The starting design is a 79-residue, three-helix minibinder set against a nucleotidyltransferase substrate binding protein (HI0074 family) from unclassified Candidatus Dependentiae. Nothing here has been tested at the bench: all structures and effects on binding are computed predictions.

Target: MERLNQKLASAQKALMRFEEALVKMEAQGEISDYELIRDSVIQRFEFTYEMTWRLLRLFLEKVKLVSLDQLTSPRQIFRVAAQVNILSSADLKIVSDIIEDRNKTTHTYDEEVAEEIAHKLRLYADFMKSIIEQTFLSYYYILRYDSVCAKSAHPEYFFEEKMYRGRIAVNNFW

Starting binder: SRAAERDEARAELQRLFKRMDQLFEQLRPLYESGDPSNAPEIEELYERLEEEFKKFMEVFRRLIREFGFSIGDFFALFQ

A model of the two together, with the target as the first chain:
């Protein structure tokens, strides 16, 4: 399935554009267009957030073999990611904040709301970067180490171990 | 120093990657043989490979969070 590779590429592109805009917003000196730049950065945060949890959902479904029934909202997706050790305890502290602020982006016509969110965007970029890059390395590990072994192993003993726990690299990537 | 800590973490990442490749090169011919008598050794090598990958991911996460390490930096480190 090439969908995971496509989702990964989309999330990486969204993050790159988000970080580029962040650099401009954080730049020192005269900022005559600050509010316009800030609003653009918030929009890129929205897109990157959507790409990040959709990537994570697909990864949990296809690689960690989690049922879609458990992956019905971003909050559930992040909770399951913690259960399978994709997220650390430090990452969990950010989950409620990023979900709340993503919901508030519909109100960024309010200057105070927009500025409150903007102050946290670097933290959110780093959080999403960690997820995207860990997912990339997990995919890279599978391509490098697991796909050959899965096809060449004697199916009855290896297949059952792999299916039961997702033991090859998938359960232990995180 | 902070730069020294980054360089040590990068070196550890390289060592872990090399060990994972070494384990995989032991694993590959056992798999490709198709011989069921290799099953215990195959399972042991996979467990060791998974243990090394857990360490690898811990170091990689630290590099991301503490030093701004990127996927581009990862590939530069290995070629």
């Amino acid at each position: 399935m090439e969908r995971l590779n496509q989702k990964l590429a989309s999330a990486q592109k969204a993050l790159m554009r988000f970080e580029e805009a962040l650099v401009k917003m954080e730049a020192q000196g005269e900022i005559s267009d600050y509010e316009l730049i800030r609003d653009s950065v918030i929009q890129r945060f929205e897109f990157t957030y959507e790409m990040t949890w959709r990537l994570l959902r697909l990864f949990l479904e296809k690689v960690k073999l989690v049922s879609l029934d458990q992956l019905t909202s971003p909050r559930q997706i992040f909770r399951v990611a913690a259960q399978v050790n994709i997220l650390s305890s430090a990452d969990l502290k950010i989950v409620s904040d990023i979900i709340e602020d993503r919901n508030k982006t519909t109100h960024t016509y309010d200057e105070e709301v927009a500025e409150e969110i903007a102050h946290k965007l670097r933290l959110y970029a780093d959080f999403m970067k960690s997820i995207i890059e860990q997912t990339f390395l997990s995919y890279y590990y599978i391509l490098r180490y697991d796909s050959v072994c899965a096809k060449s192993a004697h199916p009855e003993y290896f297949f059952e171990e792999k299916m039961y726990r997702g033991r090859i690299a998938v359960n232990n990537f995180w | 120093s902070r730069a020294a800590e980054r360089d040590e973490a990068r070196a550890e990442l390289q060592r872990l990657f090399k060990r994972m490749d070494q384990l995989f090169e032991q694993l590959r011919p056992l798999y490709e043989s198709g011989d069921p008598s290799n099953a215990p050794e195959i399972e042991e090598l996979y467990e060791r490979l998974e243990e090394e990958f857990k360490k690898f991911m811990e170091v990689f996460r630290r590099l991301i969070r503490e030093f701004g390490f990127s996927i581009g930096d990862f590939f530069a480190l290995f070629q």

Below, residues numbered up to 79 are the binder's, and higher numbers are the target's. The binder lies along a largely helical surface. From helix 1, F17, M20 and F24 cover Y140, R144, Y145 and C149, while D21 forms a salt bridge with R144. Helix 2 sets L49 and F53 against Y141, puts M57 and F60 on L137, and pairs R65 with D91. Helix 3 adds I71 and F75 around F136. Each mutant is built on the incumbent, the best design so far, and compared with it.

## Mutant 1: F24V

With F24V, the modelled interface deteriorates. The helix 1 phenylalanine rests on Y145 and C149, and a short, branched valine probably cannot fill the same space. The mutant has no reliable placement on the target, so its own contacts are unknown.

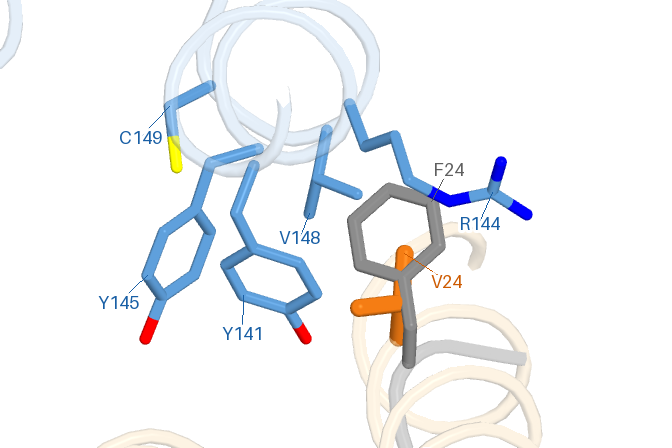
F24V beside target Y141, R144, Y145, V148 and C149, with the old side chain gray, the new one orange and the target's residues blue. Each close-up shows one of several predicted models, with close polar atoms joined by dashes; a bond that most other predictions lack is treated as absent in the text.

## Mutant 2: D21N, E43A, M57L

Combining D21N, E43A and M57L makes the modelled interface deteriorate, and the binder's position becomes uncertain. Asparagine lacks the charge D21 uses to pair with R144, and leucine branches where flexible M57 fits against Q134 and L137. E43 only grazes R167. The lost charge is a plausible cause, but the swaps cannot be separated.

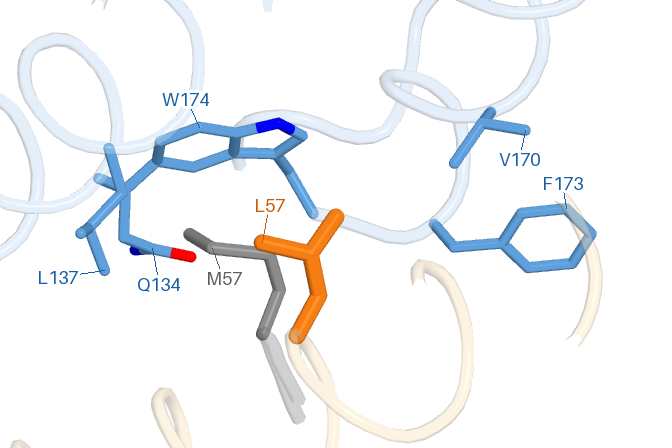
M57L with target Q134, L137, V170, F173 and W174.

## Mutant 3: I64L

I64L improves the modelled interface and becomes the incumbent. Late in helix 2, isoleucine touches S130, whereas leucine also reaches K129. Branching farther from the backbone may help it lie along those residues. The pose adjusts too: F53 gains S138 and leaves F173, and E50 stops packing against N172.

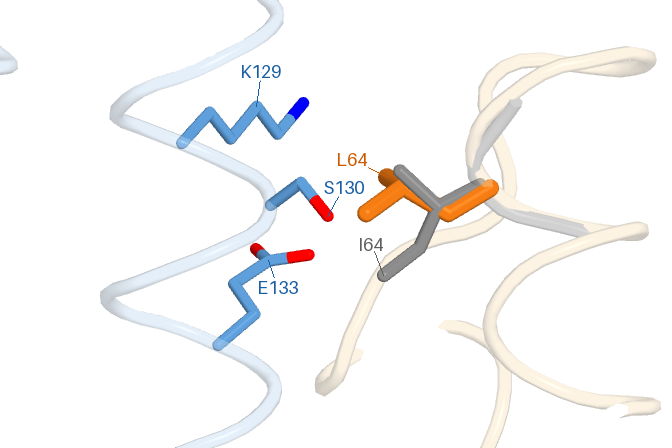
I64L near target K129, S130 and E133.

## Mutant 4: P36A, F53Y, I71K

Under P36A, F53Y and I71K, the modelled interface deteriorates sharply. No trustworthy pose emerges. P36 has no consistent target contact, but F53 sits against L137, S138 and Y141, and I71 against E133, F136 and L137. Adding a hydroxyl and a charge to these largely greasy sites could be costly, though neither is tested alone.

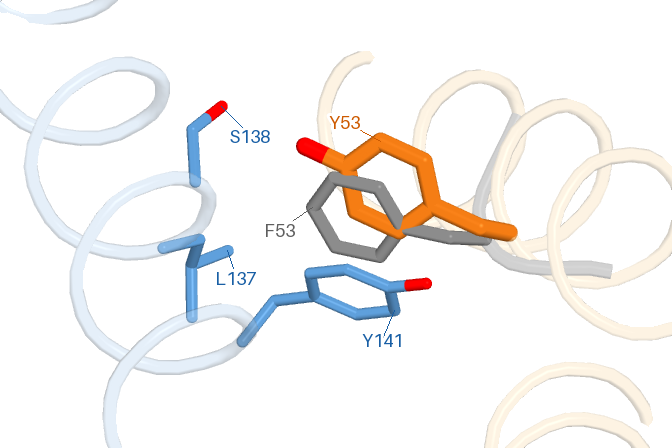
F53Y, laid onto the earlier design's pose, with target L137, S138 and Y141.

## Mutant 5: M20I, N38D, I71V

The swaps are M20I, N38D and I71V, and the modelled interface deteriorates. V71 keeps isoleucine's partners and makes a backbone hydrogen bond to E133, while position 38 stays clear of the target. Position 20 moves from Y145 to Y141 as the binder shifts. D21 loses its hydrogen bond to Y145 and F17 leaves R144, so the cost may lie in helix 1.

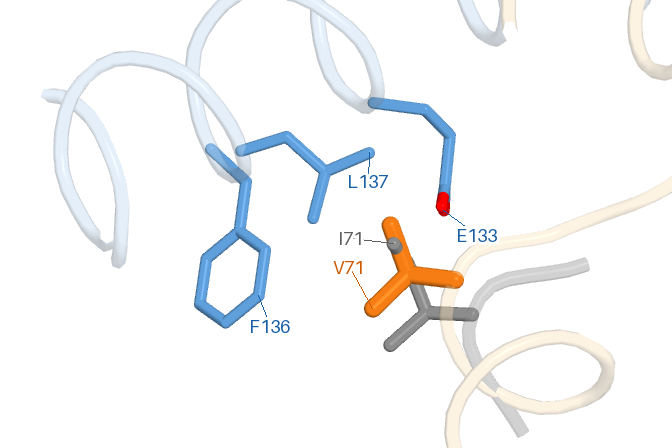
I71V against target E133, F136 and L137.

## Mutant 6: F17Y

F17Y alone causes the modelled interface to deteriorate. Phenylalanine packs against Y140 and R144; tyrosine hydrogen-bonds to them instead. The binder moves, and Y31 loses V148. In this pose, the new bonds apparently do not repay the lost packing.

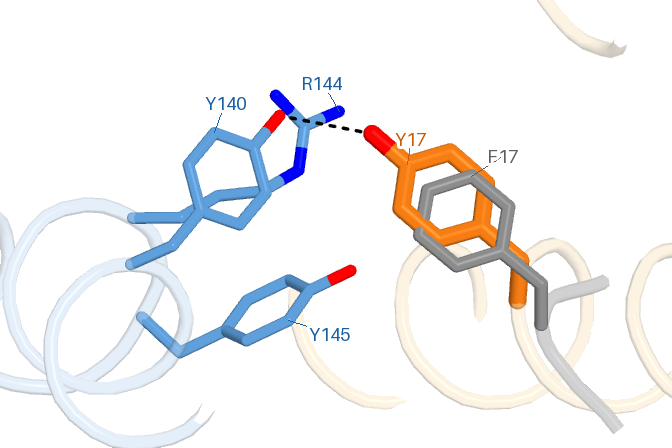
F17Y beside target Y140, R144 and Y145.

## Mutant 7: F75E

After F75E, the modelled interface deteriorates. The helix 3 ring lies against F136 and Y140, but glutamate only brushes F136. A carboxylate is probably a poor substitute on this aromatic patch. The pose also shifts, and R61 loses a hydrogen bond to the N85 backbone.

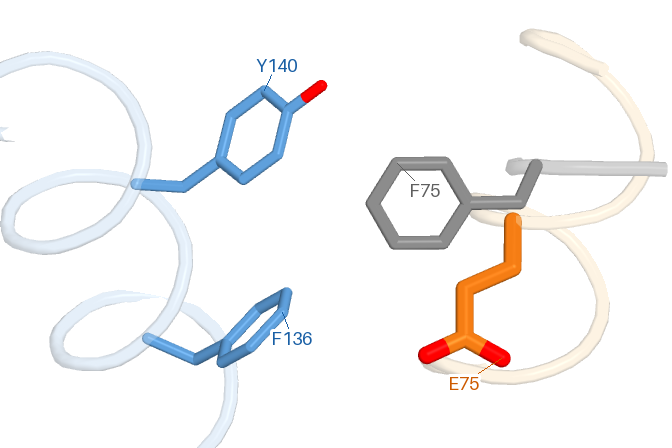
F75E with target F136 and Y140.

## Mutant 8: G34I, L49M

G34I with L49M leaves the modelled interface essentially unchanged, and the incumbent stays. In the loop, I34 reaches H154 and makes a backbone hydrogen bond to Y157, where glycine had no lasting contact. In helix 2, M49 retains Y145 but loses Y141. Gain and loss may cancel.

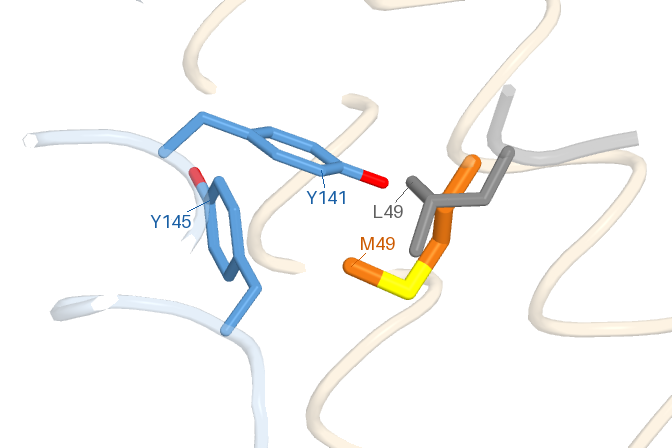
L49M next to target Y141 and Y145.

## Mutant 9: K54Q

The modelled interface improves with K54Q, which is carried forward. The helix 2 lysine skims N85, and glutamine has no persistent partner. A backbone hydrogen bond appears between G34 and Y157, but the local contacts do not explain the gain.

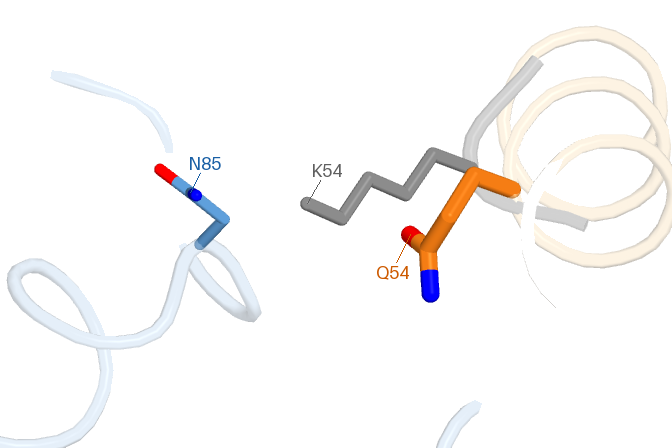
K54Q near target N85.

## Mutant 10: F17K, M57L

When F17K joins M57L, the modelled interface deteriorates badly, leaving no dependable pose. Lysine would replace the ring on Y140 and R144 with a positive charge beside the target's arginine, which could repel it. M57L again alters the side chain on Q134 and L137. Either swap could be responsible.

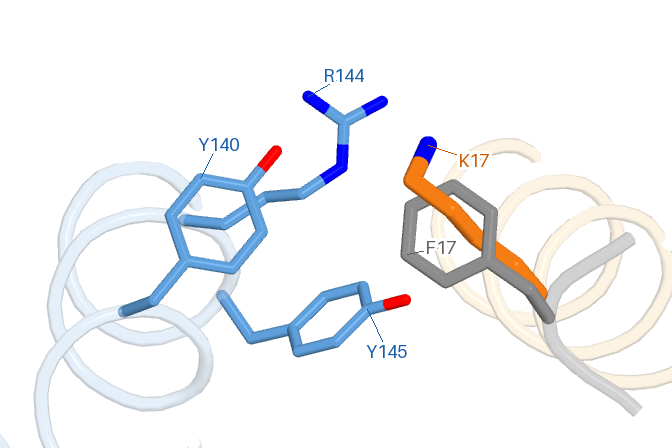
F17K with target Y140, R144 and Y145.

## Mutant 11: F75I

F75I makes the modelled interface deteriorate. Isoleucine loses steady contact with F136 and Y140, although F74 picks up Y140. Farther away, G34 and P36 let go of Y157. Taken with F75E, this suggests that the site needs the ring's reach as well as its hydrophobicity.

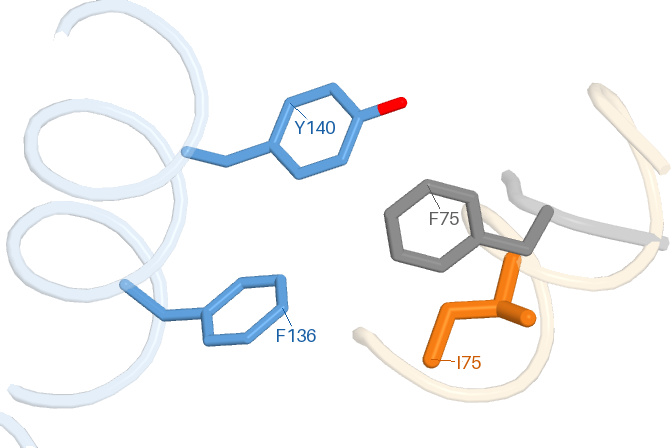
F75I beside target F136 and Y140.

## Mutant 12: Y46K, F60H

Together, Y46K and F60H improve the modelled interface, and both are kept. Y46 hydrogen-bonds to D146 and touches M163; K46 instead lies along Y145 and hydrogen-bonds to it. H60 preserves phenylalanine's packing on E133 and L137 while adding hydrogen bonds to E133 and Q134, so a polar ring seems to suit this mixed surface.

The binder resettles: F24 gains Y141 and R144, and E50 bonds to Y141, while F17 leaves R144 and M20 leaves Y145. The credit belongs to the pair.

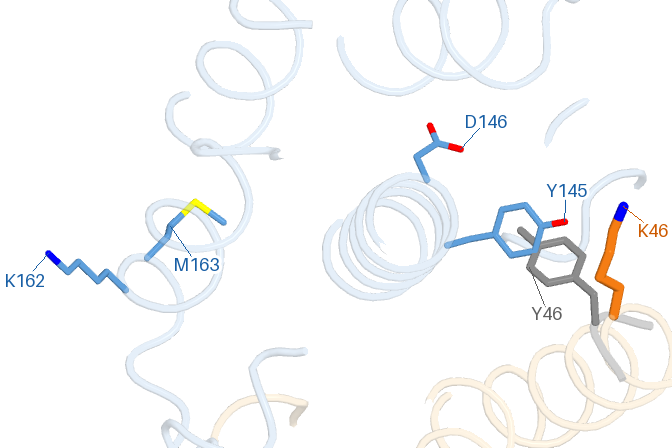
Y46K among target Y145, D146, K162 and M163.

## Mutant 13: K46W

With K46W, the modelled interface deteriorates severely. Tryptophan touches Y145 and R165 but gives up lysine's hydrogen bond. Its bulk seems to push the binder into another pose: Y31 finds new contacts, but F24 loses Y145, R28 loses V148 and L49 loses Y141.

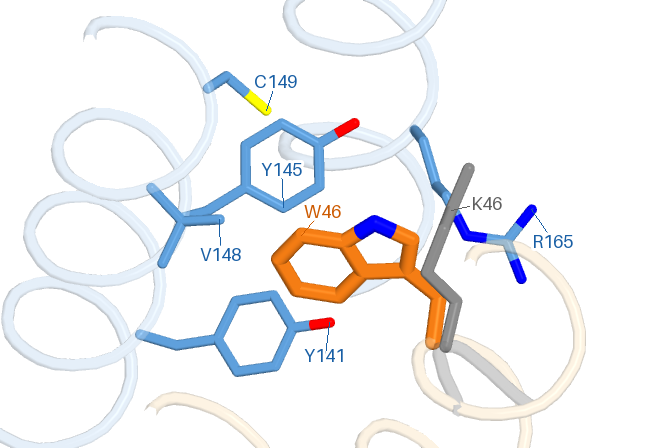
K46W, with the old binder laid onto the new pose, near target Y141, Y145, V148, C149 and R165.

## Mutant 14: E25Q, F53Y, R61Q

E25Q, F53Y and R61Q bring a large deterioration in the modelled interface. Q25 loses glutamate's faint contact with R144. Y53 hydrogen-bonds to S138 but leaves L137. R61 bonds to N85 and Q134 and rests on L87, whereas the shorter Q61 merely touches Q134. The R65 salt bridge to D91 also goes. Dismantling this polar network is a likely contributor, though no swap is isolated.

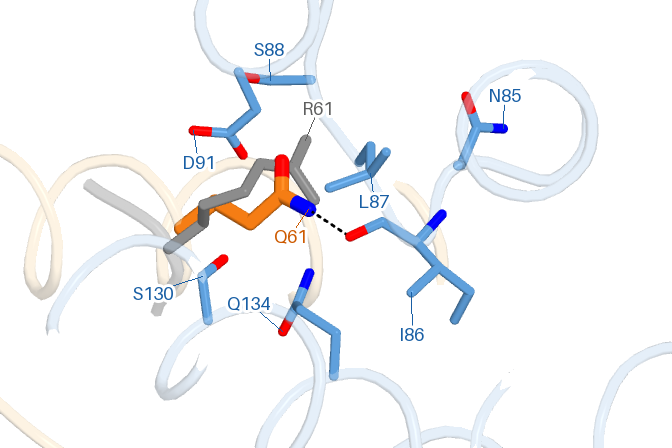
R61Q with target N85, I86, L87, S88, D91, S130 and Q134.

## Mutant 15: F17Y, Y31E, L64T

With F17Y, Y31E and L64T, the modelled interface improves, and all are kept. F17 by now has no steady contact, so tyrosine, which just grazes Y140, has no target packing to disrupt as it did in mutant 6. E31 stays on C149 but loses the backbone hydrogen bond to K151. T64 trades leucine's contact with K129 for a hydrogen bond to S130, and the G68 backbone bonds to K129.

Meanwhile, K46 loses its hydrogen bond to Y145 and gains C149. A small hydroxyl side chain plausibly suits S130, but its share of the gain is unknown.

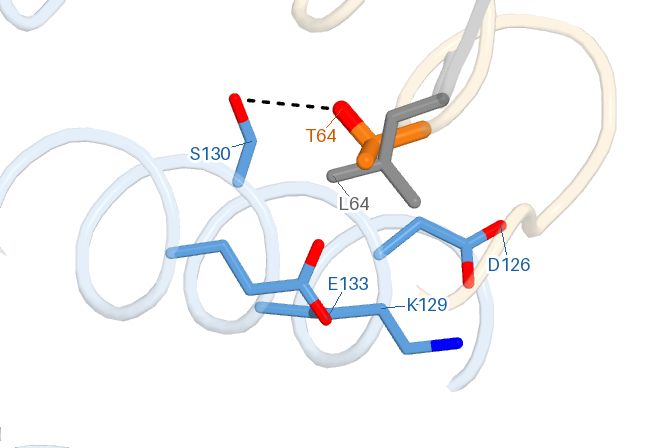
L64T near target D126, K129, S130 and E133.

## What the target wants

Mutant 15 is the best design overall, with a confidently predicted interface that is greatly improved over the start. It carries F17Y, Y31E, Y46K, K54Q, F60H and I64T.

Final binder: SRAAERDEARAELQRLYKRMDQLFEQLRPLEESGDPSNAPEIEELKERLEEEFQKFMEVHRRLTREFGFSIGDFFALFQ

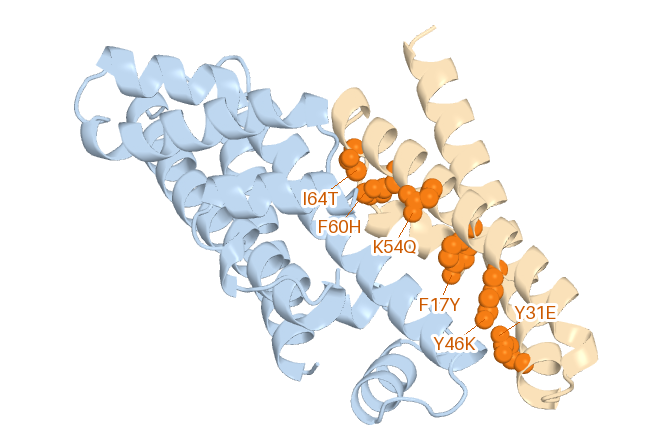
The final complex, with the target pale blue, the binder pale orange and side chains that differ from the start as orange spheres.

The predictions favor a hydrophobic centre over target L137, Y141 and Y145. Phenylalanine at 24 and 75 has the most direct support, and F75 ends up against L137 and V170. M20, L49, F53, M57 and I71 complete the packing, though they are only ever changed alongside other swaps.

Around that centre, the models favor matched polar groups: acidic D21 and E25 toward R144, a polar ring at 60 for E133 and Q134, and long arginines at 61 and 65 for N85 and D91. Position 46 suits a slender lysine, and 64 takes leucine or, in the final context, threonine against S130.

They argue against shrinking 24 or 75, putting an acid at 75 and placing tryptophan at 46. F53Y and M57L appear only in combinations that deteriorate, so both are suspect but unproven. Tyrosine at 17 appears tolerable only once that position no longer packs against the target.